The target is group 2 truncated hemoglobin GlbO.

Target sequence: MPKSFYDAVGGAKTFDAIVSRFYAQVAEDEVLRRVYPEDDLAGAEERLRMFLEQYWGGPRTYSEQRGHPRLRMRHAPFRISLIERDAWLRCMHTAVASIDSETLDDEHRRELLDYLEMAAHSLVNSPF

Starting minibinder sequence: LEEAERRLARLKERRRKIFLQLGFGIEPPDADPNITFYELSDELKETERQIREVEAFIRRARQ

Computed backbone of the complex, before any changes:
């Protein structure tokens, strides 16, 4: 059976570490903490973990059995500026960098970071 | 060529909205309340695929 990216980099343990470390930084980042309601960081963490695991080939263990997780964050108007994009990337780069190279080798690390950078840049709605 | 560029813009806006929800947990004002989390995730992958196809077409047409 061919390995998914998810399995090749350590599966749930790795994605759990990345996401938990990302949100630990969000809680201390003046820019990003204001994006999230104070009472929904744990929910945001769970939803981001599910997204990243699924995107990279992990199982769909939650919604097939338990129903749709609710999105809780409603921030009008709500376009992300370059400031929030850069803070998101900074926190994500730090989280991904914290995974040792035996777990996340250079090739997979680069592929993951390349996607996250592209996705964060897509959040800015200005072609200007 | 103009049609492809308009489609690319629509696809990029769709990608932005989906990733805003999945990556930040922010629901835009025009979000469809009936779309499930996994439907959004599947739509993101398909949107990204279509963007790559349209970008490749535009690059070839501009040569």
């Amino acid at each position: 059976m061919p390995k998914s990216f998810y399995d090749a980099v350590g599966g749930a343990k790795t994605f759990d570490a990345i996401v938990s470390r990302f949100y630990a930084q969000v809680a201390e980042d003046e820019v990003l903490r204001r994006v999230y309601p104070e009472d929904d960081l744990a929910g945001a963490e769970e939803r981001l973990r599910m997204f990243l695991e699924q995107y990279w080939g992990g199982p769909r263990t939650y919604s097939e059995q338990r129903g749709h997780p609710r999105l809780r964050m409603r921030h009008a108007p709500f376009r992300i500026s370059l400031i929030e994009r850069d803070a998101w990337l900074r926190c994500m780069h730090t989280a991904v960098a914290s995974i040792d190279s035996e777990t996340l080798d250079d090739e997979h690390r680069r592929e993951l970071l390349d996607y996250l950078e592209m996705a964060a840049h897509s959040l800015v709605n200005s072609p200007f | 060529l103009e049609e492809a560029e308009r489609r690319l813009a629509r696809l990029k806006e769709r990608r932005r909205k989906i990733f805003l929800q999945l990556g930040f947990g922010i629901e835009p004002p025009d979000a469809d309340p009936n779309i499930t989390f996994y439907e959004l995730s599947d739509e993101l992958k398909e949107t990204e695929r279509q963007i790559r196809e349209v970008e490749a077409f535009i690059r070839r047409a501009r040569q």

All structures and outcomes described here are model predictions rather than experimental results.

## Variant 1

The binder receives tryptophan in place of Arg16, and predicted affinity is lower than for the starting design, which remains the reference. Arg16, in the binder's first helix, lies against target Ser122, Leu123 and Asn125. The variant cannot be placed reliably on the target, but a rigid indole may suit this partly polar patch less well than a flexible, charged chain.

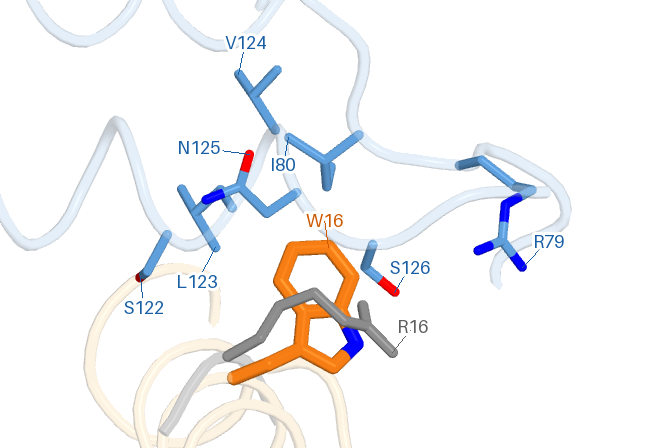
Tryptophan (orange) in place of binder Arg16 (gray), with target residues including Ser122, Leu123 and Asn125 in blue. Only one of the repeated predictions is pictured each time, with dashes for its possible hydrogen bonds; the text follows the consensus of the predictions, so the two can differ.

## Variant 2

With glutamine in place of Ser41, in the binder's second helix, predicted affinity is lower. The serine hydrogen-bonds to target Gln54. The variant's binding mode is uncertain; glutamine can also form hydrogen bonds, but may be too long for this site.

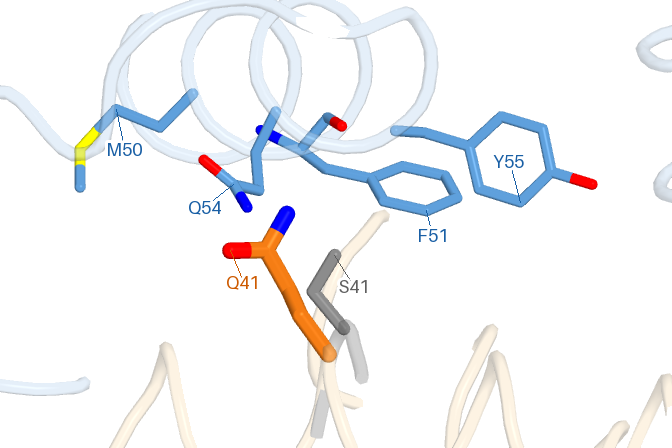
Glutamine in place of binder Ser41, beside target Phe51, Gln54 and Tyr55.

## Variant 3

Phenylalanine in place of Leu22 is combined with lysine in place of Ile26. Predicted affinity is lower. In the reference, Leu22 of the first helix meets target Phe51, and Ile26 of the connecting loop meets target Phe78. The variant has no dependable modelled complex, and either mutation could disturb this hydrophobic packing.

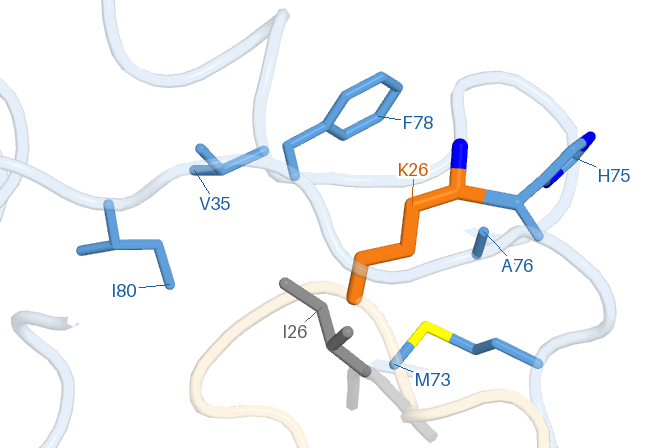
Lysine in place of binder Ile26, near target His75, Phe78 and Ile80.

## Variant 4

Glutamate in place of Arg16, together with glutamine in place of Phe19, gives much lower predicted affinity. Phe19 projects from the first helix among target Phe51, Trp88, Ala119 and Leu123. The new contacts are unresolved. A polar amide probably suits that nonpolar cluster poorly, although the charge reversal at binder position 16 may also contribute.

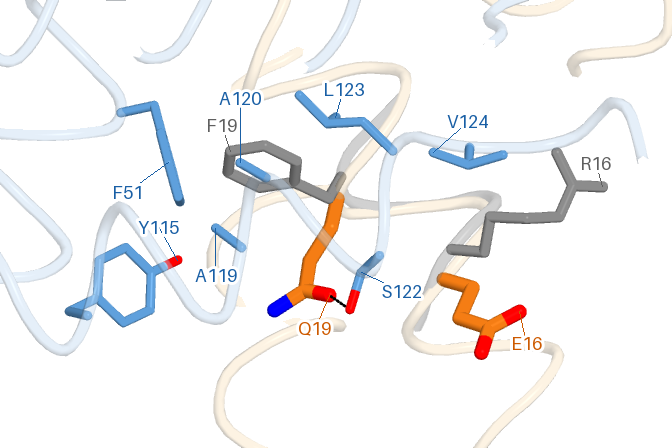
Glutamine in place of binder Phe19 and glutamate in place of Arg16, with target Phe51, Ala119, Ser122 and Leu123.

## Variant 5

This variant has glutamate in place of Pro29 and valine in place of Ser41. Predicted affinity is higher, and it becomes the reference. Valine exchanges the serine's hydrogen bond for packing against target Gln54 and Tyr55. In the loop, Glu29 grazes target His75, whereas proline had no stable partner. Binder Leu44 also gains target Tyr55, while binder Leu20 and Phe24 lose target Ile80. Better packing around the tyrosine is a plausible cause, but neither mutation is tested alone.

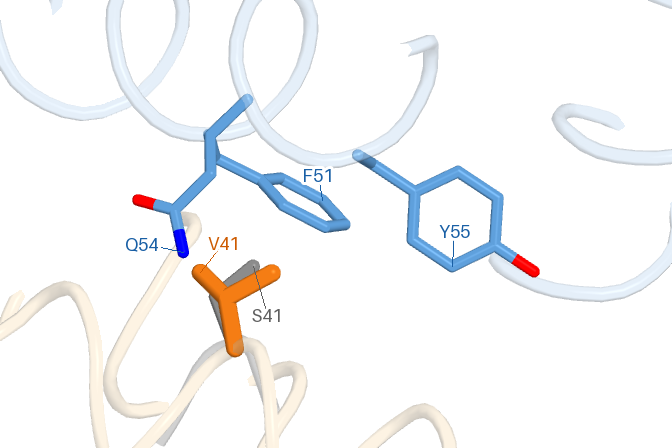
Valine in place of binder Ser41, beside target Phe51, Gln54 and Tyr55.

## Variant 6

Arginine in place of Lys12 leaves predicted affinity essentially unchanged and is not retained. Neither side chain engages the target consistently from this first-helix position, and the positive charge is conserved. A new hydrogen bond from binder Tyr38 to the backbone of target Thr61 brings no evident benefit.

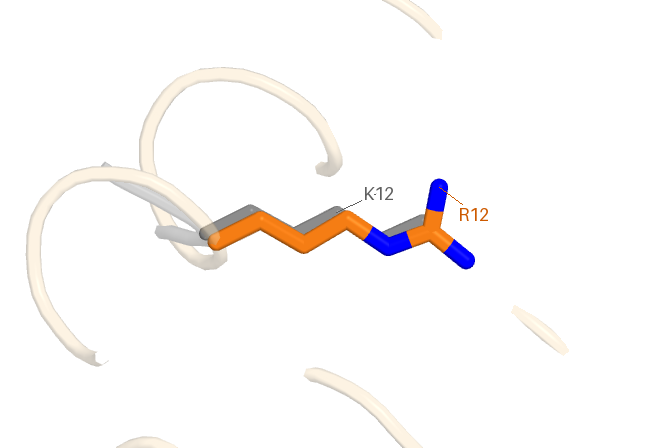
Arginine in place of binder Lys12, with no target residue near enough to show.

## Variant 7

With asparagine in place of Phe37, predicted affinity is about the same, so the reference stands. The ring, on the second helix, contacts target Met50, Phe51, His68 and Pro69; asparagine keeps only Met50. Gains elsewhere may compensate: binder Leu20 reaches target Ile80, binder Tyr38 reaches target Met50, and the backbone of binder Gly23 hydrogen-bonds to target Tyr36.

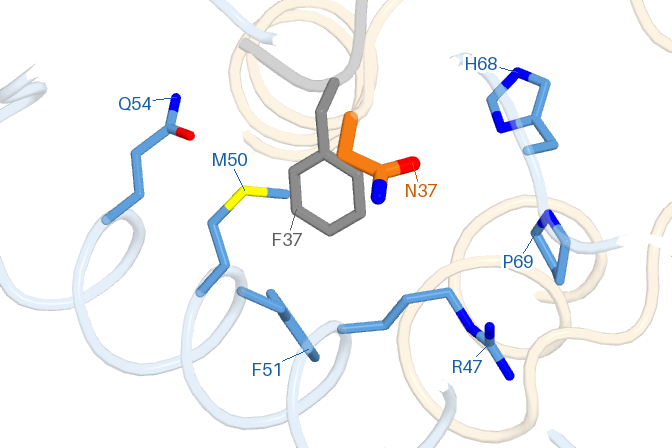
Asparagine in place of binder Phe37, among target Met50, Phe51, His68 and Pro69.

## Variant 8

Glutamine in place of Glu27 results in lower predicted affinity. Now neutral, this loop residue shifts from target Leu71 to Phe78. Binder Phe24 trades target Val35 for Leu48 and Ala119, and binder Arg16 and Phe19 lose target Ser122 and Phe51, respectively. The cost may come from this wider rearrangement.

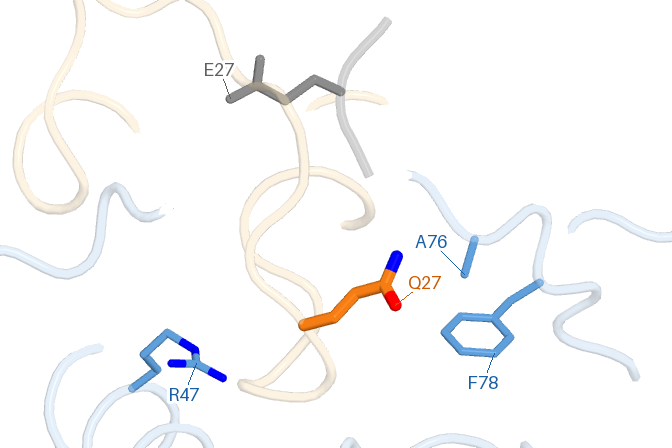
Glutamine in place of binder Glu27, with the earlier binder overlaid on the new pose near target Arg47, Ala76 and Phe78.

## Variant 9

For arginine in place of Leu22, predicted affinity is lower. Arginine still rests against target Phe51, and binder Leu20 and Phe24 regain target Ile80, so the contacts alone do not explain the result. One possibility is the cost of stripping water from a charged group in a nonpolar site.

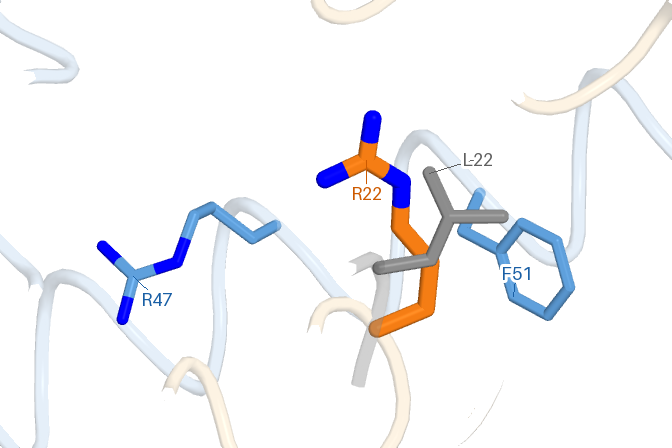
Arginine in place of binder Leu22, beside target Arg47 and Phe51.

## Variant 10

The second helix takes methionine in place of Glu48, and predicted affinity is much lower. The glutamate both lies against and hydrogen-bonds to target Tyr55 and Tyr115. No reliable complex emerges for the variant, probably because a thioether is a poor substitute for a carboxylate as a partner for tyrosine hydroxyls.

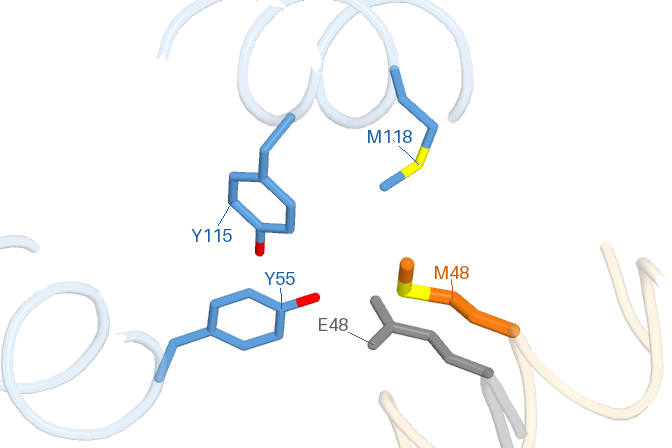
Methionine in place of binder Glu48, with target Tyr55, Tyr115 and Met118.

## Variant 11

Glutamate in place of Gly25, in the loop, gives lower predicted affinity. Glycine only brushes target Arg47, Leu71, Arg72 and Met73. Glutamate forms a salt bridge with target Arg47 and a main-chain hydrogen bond with target Arg74, while binder Phe19 loses target Phe51. That loss, or the loss of glycine's backbone freedom, may outweigh the new interactions.

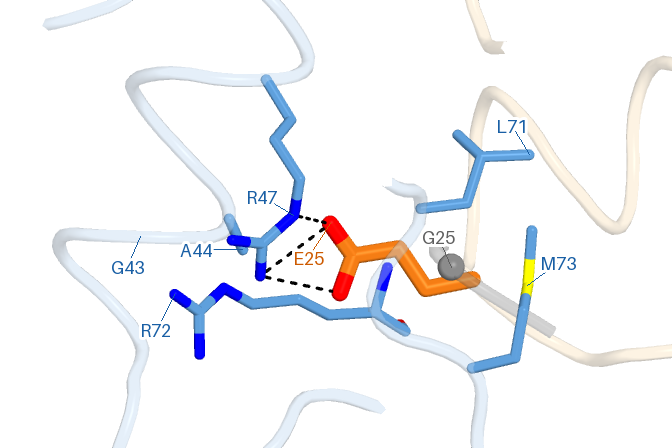
Glutamate in place of binder Gly25, near target Arg47, Leu71, Arg72 and Met73.

## Variant 12

With lysine in place of Leu22, predicted affinity is far lower. The leucine contacts target Phe51, whereas the variant finds no well-defined position on the target. Taken with the arginine result, this suggests that positive charge is a poor replacement for aliphatic packing here.

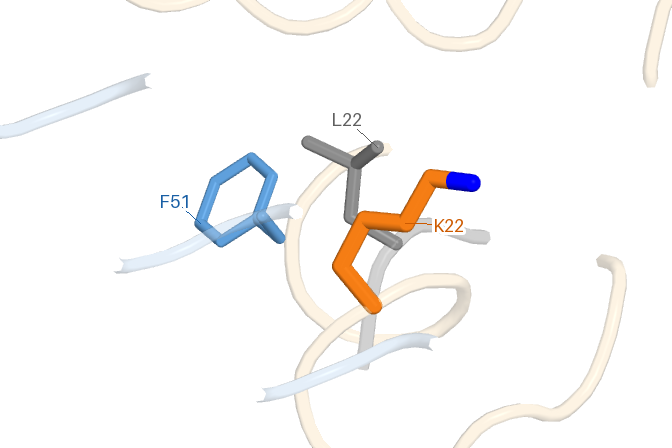
Lysine in place of binder Leu22, next to target Phe51.

## Variant 13

Valine in place of Glu48 yields much lower predicted affinity. The modelled arrangement is uncertain, but valine's side chain cannot reproduce the hydrogen bonds to target Tyr55 and Tyr115. Since both long and short nonpolar replacements fare badly, the carboxylate appears to be the important feature.

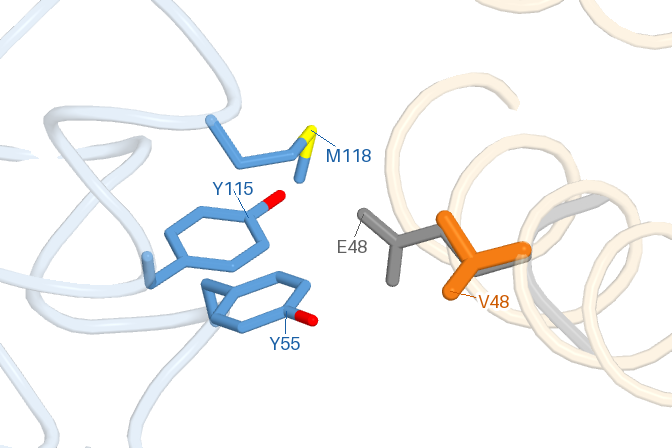
Valine in place of binder Glu48, overlaid on the earlier design's pose beside target Tyr55, Tyr115 and Met118.

## Variant 14

Serine in place of Phe19 accompanies glutamine in place of Glu27, and predicted affinity is far lower. In the reference, binder Phe19 spans target Phe51, Tyr115, Met118, Ala119, Ser122 and Leu123, and binder Glu27 meets target Leu71. The variant's contacts cannot be assigned. The glutamine alone costs less in variant 8, suggesting that removing the ring adds to the damage.

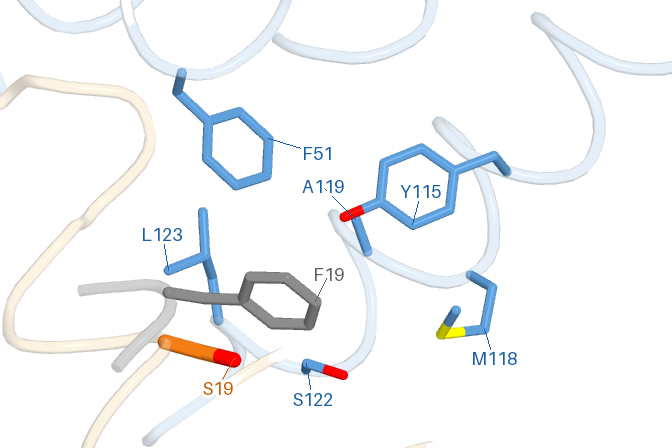
Serine in place of binder Phe19, among target Phe51, Tyr115, Met118 and Leu123.

## Variant 15

Leucine in place of Gly23 gives higher predicted affinity, and this variant becomes the reference. Glycine, late in the first helix, makes only marginal contact with target Tyr23. Leucine reaches target Phe51, Trp88 and Leu123, apparently filling vacant hydrophobic space, and may also steady the helix. Binder Leu20 and Phe24 recover target Ile80, although binder Phe19 loses target Phe51 and binder Lys45 loses its hydrogen bond to the backbone of target Tyr55.

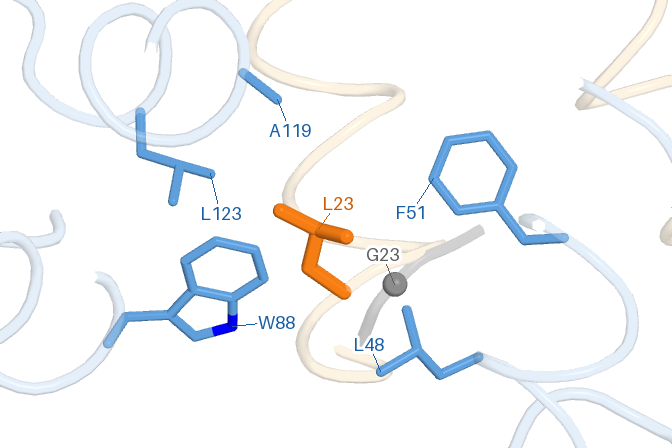
Leucine in place of binder Gly23, among target Leu48, Phe51, Trp88 and Leu123.

## Variant 16

With serine in place of Tyr38, in the second helix, predicted affinity is higher, and the mutation joins the reference. Tyrosine lies against target Met50 and Gln54, whereas serine hydrogen-bonds to Gln54 through both its backbone and its side chain. The smaller residue may let the helix settle better: binder Val41 gains contact with target Tyr55, and binder Lys45 again bonds to that tyrosine's backbone. Binder Phe24 loses target Leu32.

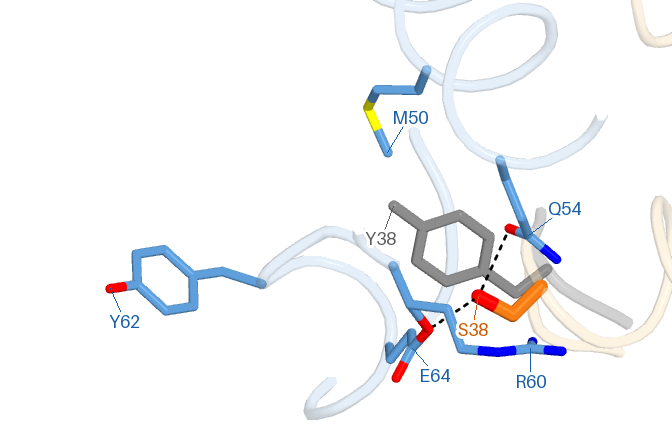
Serine in place of binder Tyr38, near target Met50, Gln54 and Arg60.

## Variant 17

Tyrosine in place of Glu27 makes no appreciable difference to predicted affinity and is not carried forward. In the current reference, glutamate only skims target Leu71 and Met73. The ring makes fuller contact with Leu71, but this may be offset as binder Gln21 and Phe37 lose their interactions with target Arg47.

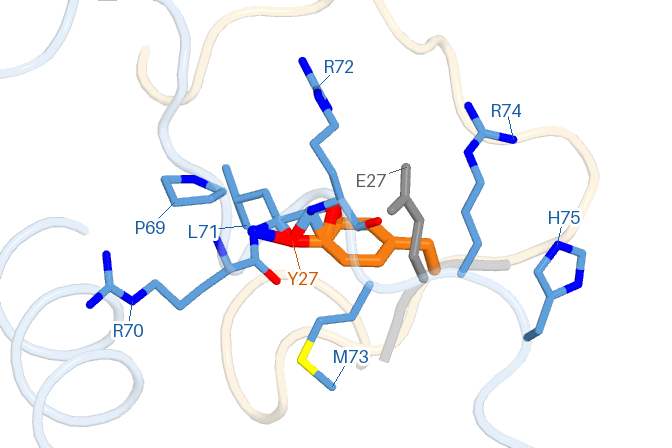
Tyrosine in place of binder Glu27, along target Leu71, Arg72 and Met73.

## Variant 18

Methionine in place of Leu20 is paired with leucine in place of Lys45. Predicted affinity is lower, and the reference is kept. On the first helix, methionine retains target Ile80 and Leu123 and adds Phe78. On the second, leucine still touches target Tyr55 but lacks lysine's hydrogen bond to its backbone, and binder Val41 and Glu48 lose their packing against that residue. Loosening around the tyrosine may be responsible, though the mutations' effects cannot be separated.

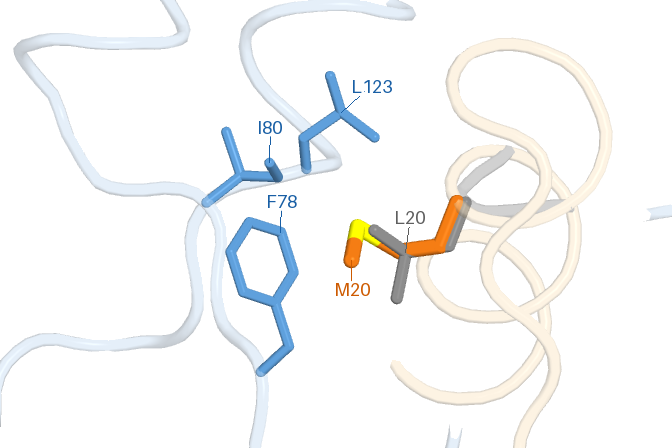
Methionine in place of binder Leu20, beside target Phe78, Ile80 and Leu123.

## Final design

The best design is variant 16, whose predicted affinity is much higher than that of the starting design and whose interface is modelled with confidence. It carries leucine in place of Gly23, glutamate in place of Pro29, serine in place of Tyr38 and valine in place of Ser41.

Final sequence: LEEAERRLARLKERRRKIFLQLLFGIEPEDADPNITFSELVDELKETERQIREVEAFIRRARQ

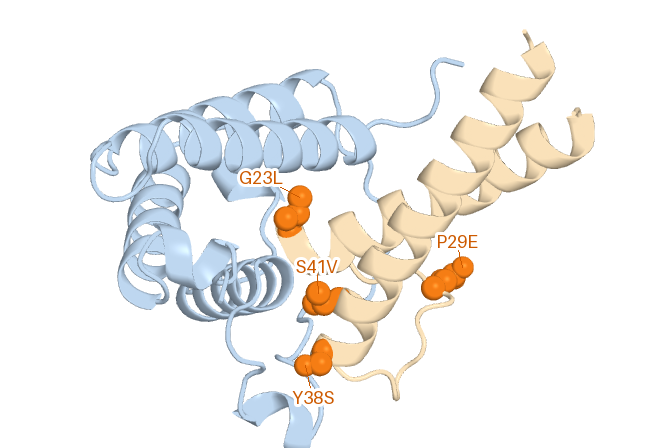
The final complex, with the target in pale blue, the binder in pale orange and side chains that differ from the start as orange spheres.

## What the predictions favor

On the binder's first helix, the predictions favor hydrophobic side chains facing the target surface around Phe51, Trp88 and Leu123. Leucine at binder positions 22 and 23 has direct support from single mutations. The case for binder Phe19 rests on paired mutations, and that for Phe24 on contacts alone. At position 16, arginine is preferred to tryptophan.

On the second helix, they favor a close fit with hydrogen bonds around target Gln54, Tyr55 and Tyr115. This means glutamate at binder position 48 and serine at 38, and probably a compact valine at 41 and lysine at 45. Binder positions 12 and 37 tolerate the replacements tried, while position 27 accepts tyrosine but fares worse with glutamine.

The predictions argue against positive charge at binder position 22, nonpolar residues at 48, glutamine at 41 and probably polar residues at 19. They also favor keeping glycine at loop position 25 over glutamate, despite the salt bridge that glutamate adds.